# Notebook: a two-helix minibinder on a haloarchaeal DUF7344 domain

The target is a DUF7344 domain-containing protein from Halobacteria. The binder is a 67-residue minibinder.

Target sequence: MPGDVPGPDDQTGSDTTWESHPTDQSPELTLTQIFTALANHRRRVMFECFRQYDDSVERSNLVDYVVTSESDSGTSDEEKEKEEEELHEQVAMDIHHNHLPRLTEMGLVEYDDRSTTIRYYGHPLLEAILEATTEAETEADQEPER

Starting binder sequence: MSKKILRKIRKRAKRRAKRSLKKVAKIAGLDNLPKEEREKFEKQLFQIFYDIYKEIFAKKEKAAANN

Predicted structure:
Amino acid sequence: MPGDVPGPDDQTGSDTTWESHPTDQSPELTLTQIFTALANHRRRVMFECFRQYDDSVERSNLVDYVVTSESDSGTSDEEKEKEEEELHEQVAMDIHHNHLPRLTEMGLVEYDDRSTTIRYYGHPLLEAILEATTEAETEADQEPER
Amino acid sequence: MSKKILRKIRKRAKRRAKRSLKKVAKIAGLDNLPKEEREKFEKQLFQIFYDIYKEIFAKKEKAAANN
Repeated sequence: MPGDVPGPDDQTGSDTTWESHPTDQSPELTLTQIFTALANHRRRVMFECFRQYDDSVERSNLVDYVVTSESDSGTSDEEKEKEEEELHEQVAMDIHHNHLPRLTEMGLVEYDDRSTTIRYYGHPLLEAILEATTEAETEADQEPER
Repeated sequence: MSKKILRKIRKRAKRRAKRSLKKVAKIAGLDNLPKEEREKFEKQLFQIFYDIYKEIFAKKEKAAANN
């Protein structure tokens, strides 16, 4: 029983197989593309809308959801109404001409002109990151200023 | 925005990024990522949280100035 020398023949261990990872370049989207999709506040709100409404959203409802999220409460009713009208127009143009084409190119959504309906195909990693950003926003909004 | 507040935001974003990496690792199969790619991912998480916290603090400062 005095064998104080371990006999390690486990030196097969040089991991020469380069297959250790399909990486952030897995077959659909790169990690960089996911962060690009999420690097805009308005796009993050759009994804929140898709998650809430079961992956199929009519465009005007998406615009309303984003406008509601970006609207500031606490101004006068007249100021708020005017600002929301301008915001609504800006949001609608931005979504239709900028964000939807970009997300369509990534394969994250599909837009049907006939029904004006956006179908979101889901992306588990994107949604996990989005959930983390939403949690961060909620925690920061709830913290008292001190 | 003061440098002191930015340091607090930076620390908070860093902690959030580390926590979020833990949560997302098994969803994306990130456990198999090389260390370099995992660190790149964490840096990107840091950046998005840092920008979010900066936006929130700027909003709070603006609201306080209006009142």

The structures here are models, and the effects on binding are estimates drawn from them; no experiment has tested either.

The site lies on the target's helices. Its greasy floor includes the target's Leu31, Phe35, Leu38, Leu125, Ala128, Ala132, Thr133 and Ala136. Around it sit acidic residues, among them Glu135, Glu139 and Glu143, while Arg44 adds a patch of positive charge.

The binder lays two helices on this surface. Helix 1 brings Arg12, Arg16, Arg19 and Lys23 to the acidic residues, with Val24, Ile27 and Ala28 on the floor. Helix 2 supplies most of the greasy contact through Phe41, Leu45, Ile48, Phe49, Ile52, Tyr53 and Ile56. Glu55 pairs with the target's Arg44, and Lys60 hydrogen-bonds to the target's backbone near its end. This starting design is the first baseline.

## 1. L45Q

The mutation swaps a greasy side chain for a polar one in the middle of helix 2. In the baseline, the binder's Leu45 packs against the target's Phe35.

The L45Q mutant is predicted to engage the target much less strongly than the baseline, which stays in place. Gln45 still touches Phe35, but the binder shifts, and Arg12 and Arg16 lose their salt bridges to Glu143 and Glu135. The likely reason is that an uncharged polar side chain is a poor partner for an aromatic, greasy surface.

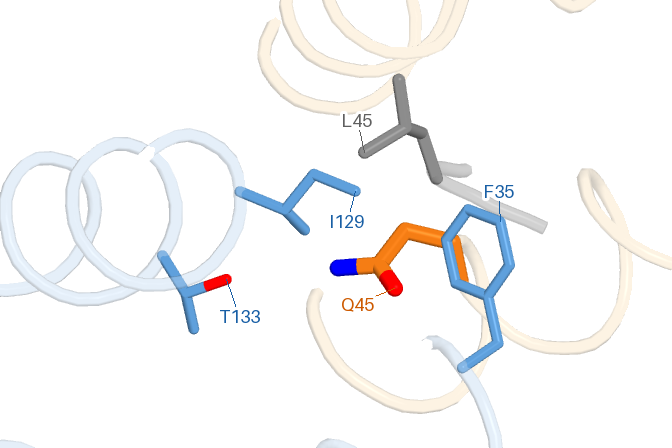
Close-up of L45Q with the target's Phe35, Ile129 and Thr133; the old side chain is gray, the new one orange and the target's residues blue. These views use one predicted model apiece and draw its polar contacts as dashes; a bond that most other predictions lack is treated as absent in the text.

## 2. K40N, I52D, E55D

Three mutations fall on helix 2. Lys40 sits at the edge, with only a glancing touch on the target's Thr32. Ile52 packs on Arg44, Thr133 and Glu137, and Glu55 forms a salt bridge with Arg44.

Scoring the triple mutant suggests much poorer binding to the target, so the baseline is unchanged. In the new model Asp52 takes over the salt bridge to Arg44, while Asn40 and Asp55 have no lasting contact. The binder also moves, and Arg16 trades Glu135 for Glu137. One plausible cost is the loss of Ile52's greasy surface, but the three mutations can't be separated.

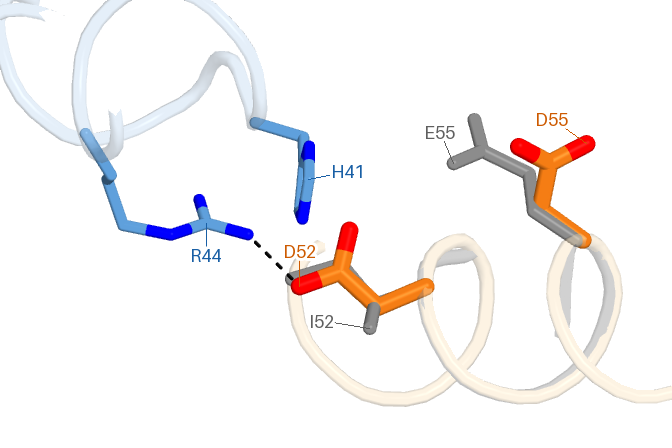
Close-up of I52D and E55D near the target's His41 and Arg44, with the old binder laid onto the new pose.

## 3. I27K, Y53R, I56F

This mutant changes both helices. Ile27, on helix 1, packs on the target's Pro124 and Leu125. On helix 2, Tyr53 lies against Ala136 and Ala140, and Ile56 against Glu137 and Ala140.

Quick pass on the combination: it seems to hurt binding, by prediction, and the baseline carries on. Lys27 now rests on Ala128, and its backbone hydrogen-bonds to the target's Trp18. Arg53 keeps only Ala136, and Phe56 finds no stable partner. The pose shifts and the salt bridges from Arg12 to Glu143 and Arg16 to Glu135 disappear. Charge placed at two greasy contacts probably contributes, though no single mutation can be blamed.

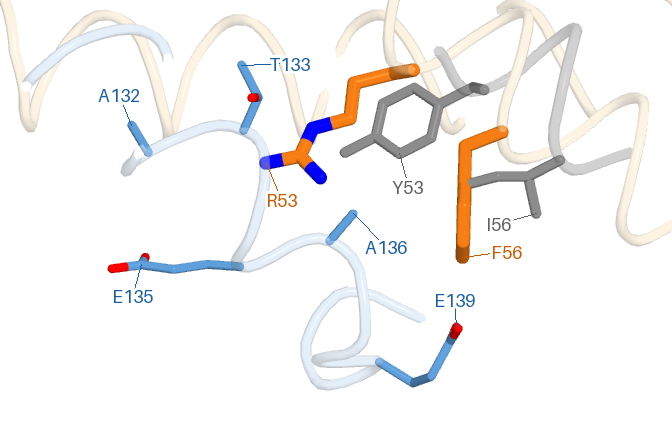
Close-up of Y53R and I56F around the target's Ala132, Thr133, Glu135, Ala136 and Glu139, with the old binder laid onto the new pose.

## 4. Q44K, Y53H, I56V

All three mutations are on helix 2. Gln44 packs on the target's Phe35, Tyr53 on Ala136 and Ala140, and Ile56 on Glu137 and Ala140.

Against the target, this mutant is predicted to perform far worse than the baseline, which is kept. Lys44 still reaches Phe35. His53 leaves the two alanines for Thr133, and Val56 holds only Glu137. The binder shifts again, with the same two arginine salt bridges lost. The smaller, more polar His53 may fill the alanine patch less well than tyrosine, but its share of the loss is unknown.

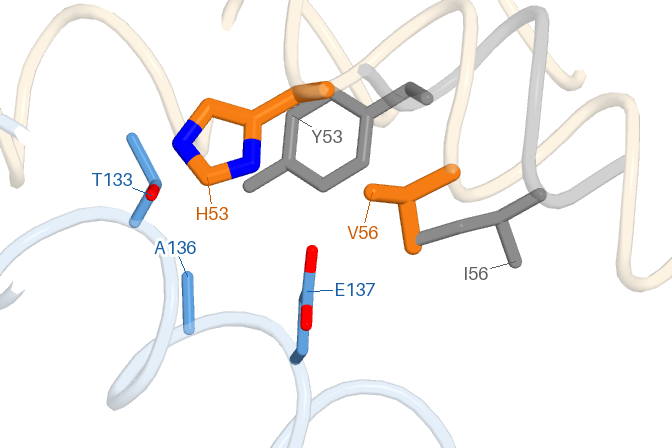
Close-up of Y53H and I56V beside the target's Thr133, Ala136 and Glu137, with the old binder laid onto the new pose.

## 5. R12Q

This single mutation removes a positive charge from helix 1. The baseline's Arg12 makes a salt bridge with the target's Glu143.

Consequence of R12Q: binding is preserved, according to the prediction, at about the baseline's level. The baseline stays as it was. Gln12 makes only slight contact with Glu143, so the salt bridge is gone. It probably adds little on its own, perhaps because other basic residues still face this acidic part of the target.

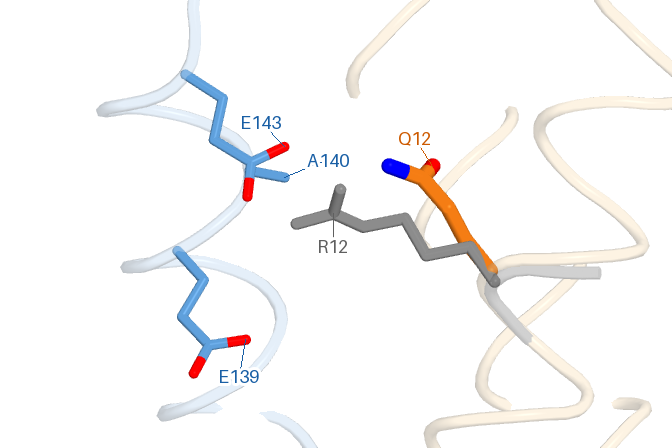
Close-up of R12Q with the target's Glu139, Ala140 and Glu143.

## 6. F49A

Phe49 sits mid-helix 2, its ring packed on the target's Ala132, Thr133 and Ala136. The mutation cuts it back to a single methyl group.

The F49A change is predicted to hurt binding badly, and the baseline stands. Ala49 just grazes Thr133. The pose moves, Arg16 loses its salt bridges to Glu135 and Glu139, and new contacts from Ile48 to Ala39 and Lys60 to Asp141 don't make up the difference. The simplest inference is that the small target residues here need a large greasy partner to cover them.

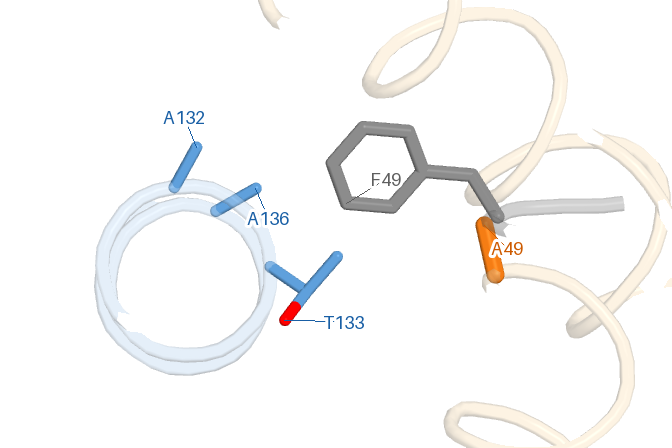
Close-up of F49A over the target's Ala132, Thr133 and Ala136.

## 7. F41L

Phe41 is near the start of helix 2 and packs on the target's Leu31 and Phe35. The mutation replaces an aromatic side chain with a smaller aliphatic one.

The F41L mutant is predicted to engage the target about as strongly as the baseline, so nothing is carried forward. Leu41 keeps both contacts, although Arg19 on helix 1 loses its salt bridge to Glu139. Leucine is still greasy, which is probably enough beside Leu31 and Phe35.

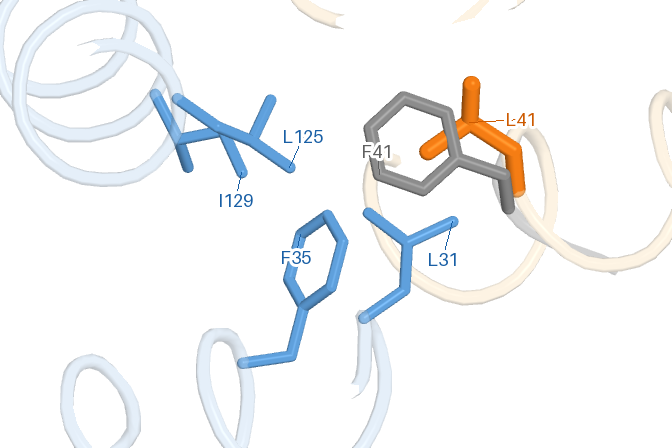
Close-up of F41L with the target's Leu31, Phe35, Leu125 and Ile129.

## 8. F57Y

Phe57 lies toward the end of helix 2 and has no lasting contact with the target. The mutation keeps the ring and adds a hydroxyl group.

Scoring F57Y suggests better binding to the target, and this mutant becomes the new baseline. Tyr57 now hydrogen-bonds to the target's Glu143. Elsewhere, Leu30 reaches Pro27, Phe41 adds Glu28 and Ile48 adds Ala39, while Arg19 loses its salt bridge to Glu139. The hydroxyl gives the ring a way to meet an acidic side chain, which likely explains part of the gain.

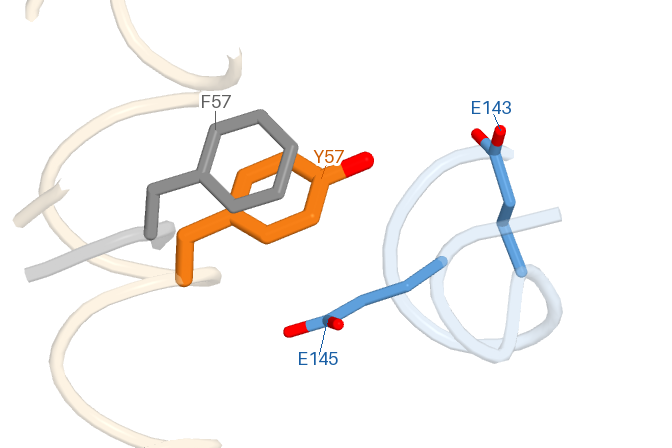
Close-up of F57Y near the target's Glu143 and Glu145.

## 9. V24I, E55L, I56V

In the new baseline, Val24 on helix 1 packs on the target's Leu31 and Ile129. On helix 2, Glu55 no longer has a steady partner, and Ile56 packs on Glu137, Ala140 and Asp141.

Quick pass on this triple mutant: it seems to hurt binding, again a prediction, and the F57Y design remains the baseline. Ile24 and Val56 keep their predecessors' contacts, and Leu55 gains the target's His41. Arg16 no longer packs on Glu135, and Leu45 lets go of Ile129. These modest changes don't clearly explain the drop or show which mutation causes it.

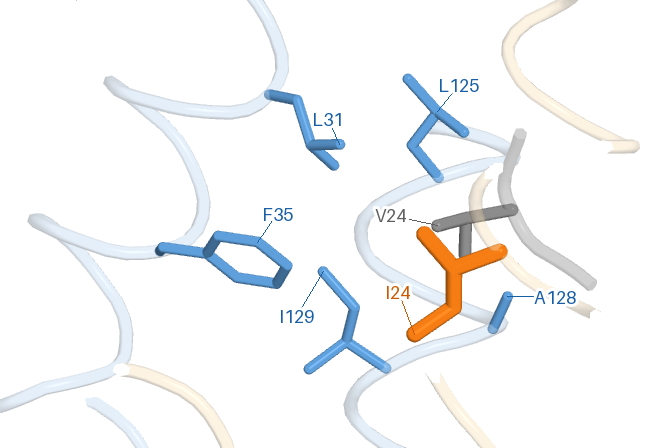
Close-up of V24I with the target's Leu31, Phe35, Leu125, Ala128 and Ile129.

## 10. I56A

Here position 56 changes alone. Ile56 packs on the target's Glu137, Ala140 and Asp141, and the mutation strips it down to alanine.

Against the target, the I56A mutant is predicted to perform on par with the baseline, which stays. Ala56 has only faint contact with Ala140 and Asp141, while nearby Ile52 picks up Ala136. The greasy bulk at position 56 therefore seems to matter little, perhaps because its surroundings are partly acidic.

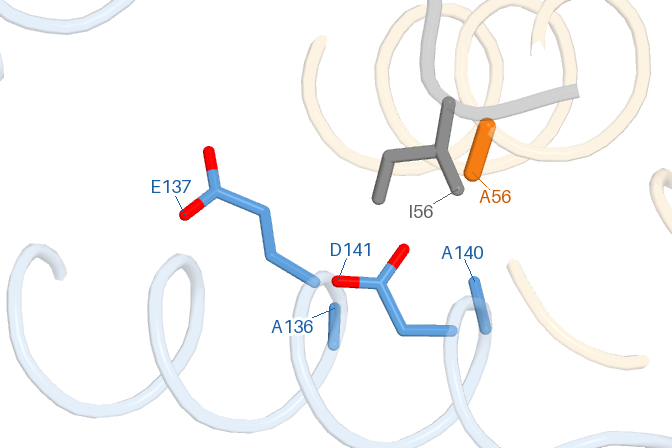
Close-up of I56A with the target's Ala136, Glu137, Ala140 and Asp141.

## 11. L6K, K11R, A25K

All three mutations are on helix 1, at positions with no steady target contact in the baseline. Two add a positive charge and one exchanges lysine for arginine.

Consequence of the combination: predicted binding is preserved at roughly the baseline's level, and the baseline is retained. None of the new side chains finds a steady target contact. The pose does shift slightly in its details: Lys40 gains a hydrogen bond to Thr32, while Leu30 loses Pro27. Side chains that don't meet the target would be expected to have little direct effect.

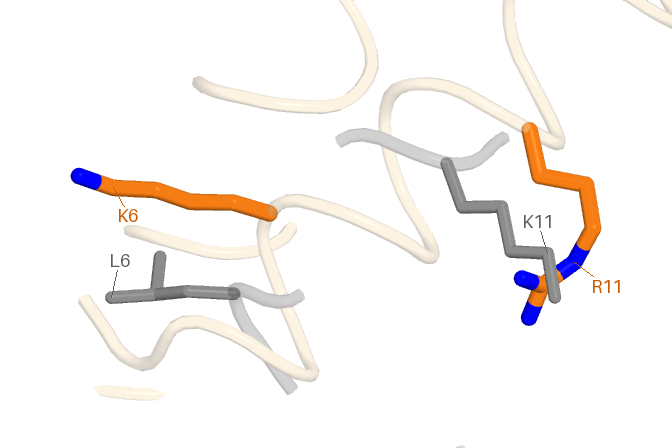
Close-up of K11R and L6K, with no target residue close enough to be drawn.

## 12. K60Y

Lys60 is near the end of helix 2. Its side chain hydrogen-bonds to the target's backbone at Ala140, Asp141 and Glu143, and also packs on Asp141. The mutation trades this flexible charge for an aromatic ring.

The K60Y change is predicted to hurt binding, so Lys60 stays in the baseline. Tyr60 packs on Glu137, Ala140 and Asp141 but makes none of the backbone hydrogen bonds. The binder shifts, and Ile27 loses Leu125. Lysine's positive charge probably suits this acidic stretch better than a neutral ring.

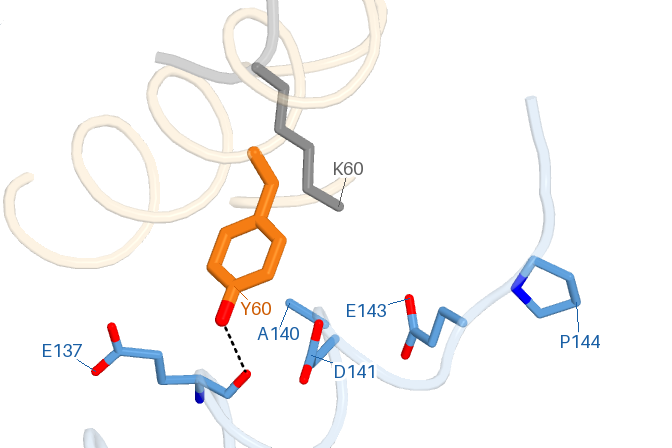
Close-up of K60Y with the target's Glu137, Ala140, Asp141, Glu143 and Pro144.

## 13. A28T, L45R, I56L

Ala28 on helix 1 packs on the target's Leu125. On helix 2, Leu45 packs on Phe35 and Ile129, and Ile56 on Glu137, Ala140 and Asp141.

This mutant is predicted to engage the target far less strongly than the baseline, which is unchanged. The model doesn't settle on a reliable way for the two proteins to dock, so new contacts can't be read. A charged Arg45 facing Phe35 and Ile129 is a reasonable suspect, but the mutations were made together and the cause stays open.

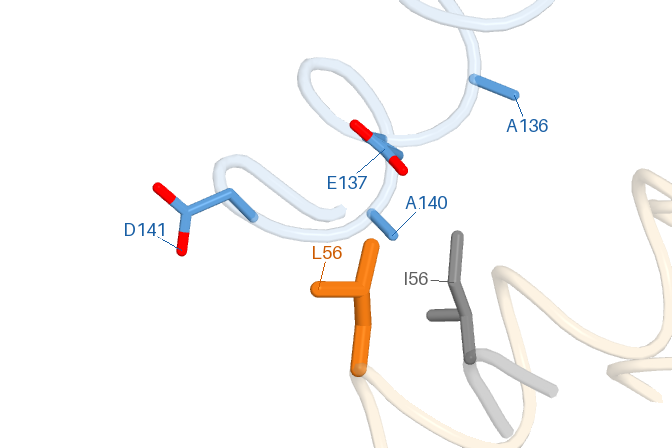
Close-up of I56L with the target's Ala136, Glu137, Ala140 and Asp141.

## 14. I27V, Y53F, Y57W

Ile27 packs on the target's Leu125, Tyr53 on Ala136 and Ala140, and Tyr57 hydrogen-bonds to Glu143. The mutations keep all three positions largely greasy or aromatic.

Scoring the triple mutant suggests essentially unchanged binding to the target, and the baseline is kept. Val27 moves to Ala128, Phe53 holds both alanines, and Trp57 has no steady contact. Phe53's result suggests the ring, more than the hydroxyl, does the work at position 53. The Glu143 hydrogen bond vanishes without a predicted net loss, though the other mutations may be compensating.

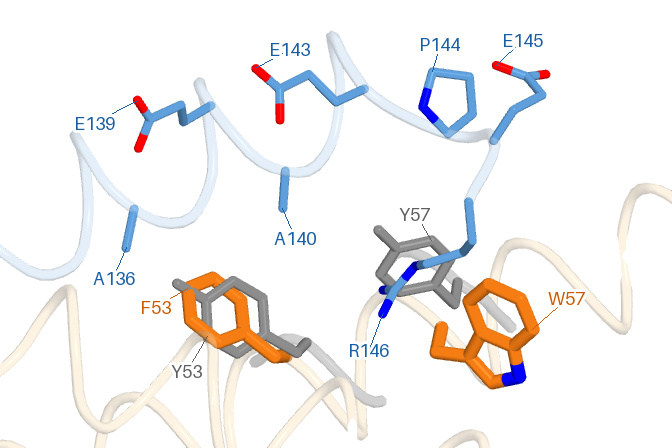
Close-up of Y53F and Y57W with the target's Ala136, Glu139, Ala140, Glu143, Pro144, Glu145 and Arg146.

## 15. Q44M, I52V, E55I

Three helix 2 positions change. Gln44 packs on the target's Phe35, Ile52 on Arg44, Thr133 and Glu137, and Glu55 has no steady contact.

Quick pass on the combination: it seems to help binding, by prediction, and this mutant becomes the baseline. Met44 covers Thr32 as well as Phe35, Val52 keeps all of its predecessor's contacts, and Ile55 packs on His41. The binder's Asp51 now forms a salt bridge with Arg44, and Tyr57 adds Ala140. Extra greasy surface at positions 44 and 55 likely helps, but the gain belongs to the set.

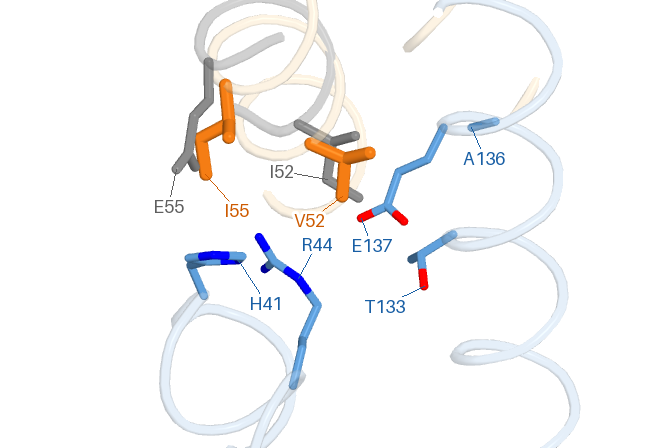
Close-up of I52V and E55I with the target's His41, Arg44, Thr133, Ala136 and Glu137.

## 16. S20T

Ser20 on helix 1 lightly touches the target's Ile129 and Ala132. The mutation adds one methyl group and keeps the hydroxyl.

Against the target, S20T is predicted to perform on par with the baseline, so Ser20 remains. Thr20 has the same light contacts. Lys23 gains a salt bridge to Glu131, while Lys40 loses its hydrogen bond to Thr32 and Leu45 loses Ile129. A single methyl is a small change at a spot with so little contact.

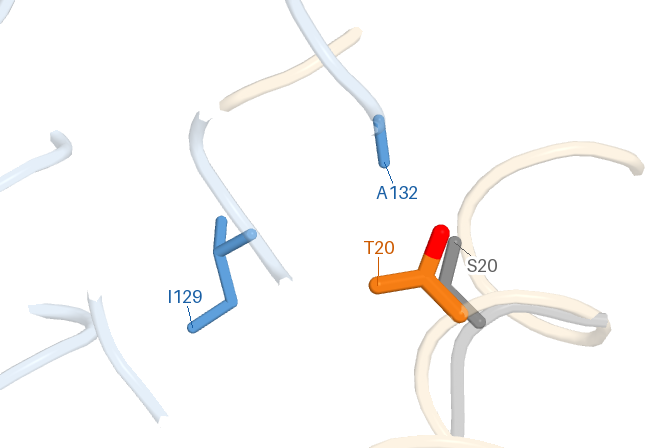
Close-up of S20T with the target's Ile129 and Ala132.

## The final design

The best design overall is the baseline from mutant 15. It carries F57Y, Q44M, I52V and E55I, and is predicted to bind far better than the starting design.

Final binder sequence: MSKKILRKIRKRAKRRAKRSLKKVAKIAGLDNLPKEEREKFEKMLFQIFYDVYKIIYAKKEKAAANN

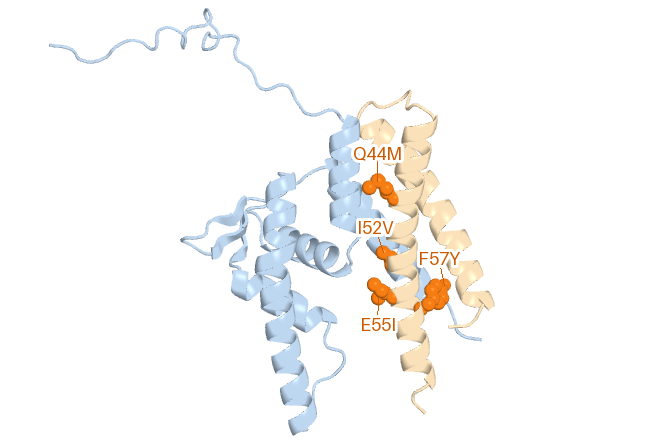
The whole final complex, with the target pale blue, the binder pale orange and the side chains that differ from the start shown as orange spheres.

## What this target wants from a binder

The predictions favor a greasy stripe along helix 2, set against the target's Phe35, Ala132, Thr133 and Ala136. Leu45 and Phe49 are its clearest anchors: L45Q and F49A each cause a large predicted loss alone. Position 41 accepts phenylalanine or leucine. Position 53 appears to want an aromatic ring, since phenylalanine is tolerated in a combination, while arginine and histidine appear only in weaker ones.

Around Arg44 and His41, the best design has Met44, Val52 and Ile55. That supports greasy side chains here, but only as a set; leucine at 55 sits in a losing combination, so greasiness alone is no guarantee. Aspartate at 52 is best avoided, with the caveat that it was tried only alongside other mutations.

Near the acidic end, the predictions favor Lys60 over tyrosine, and Tyr57 over phenylalanine. Not every polar contact is essential, as R12Q is neutral. Arg16 meets Glu135 and Glu139 in the final model, but its own importance is untested.

Positions 20 and 56 tolerate the small single changes tried, and 6, 11 and 25 tolerate theirs together, so they offer room to adjust other properties. The main thing to avoid is putting polar or charged groups into the greasy center, or cutting away the bulk that fills it.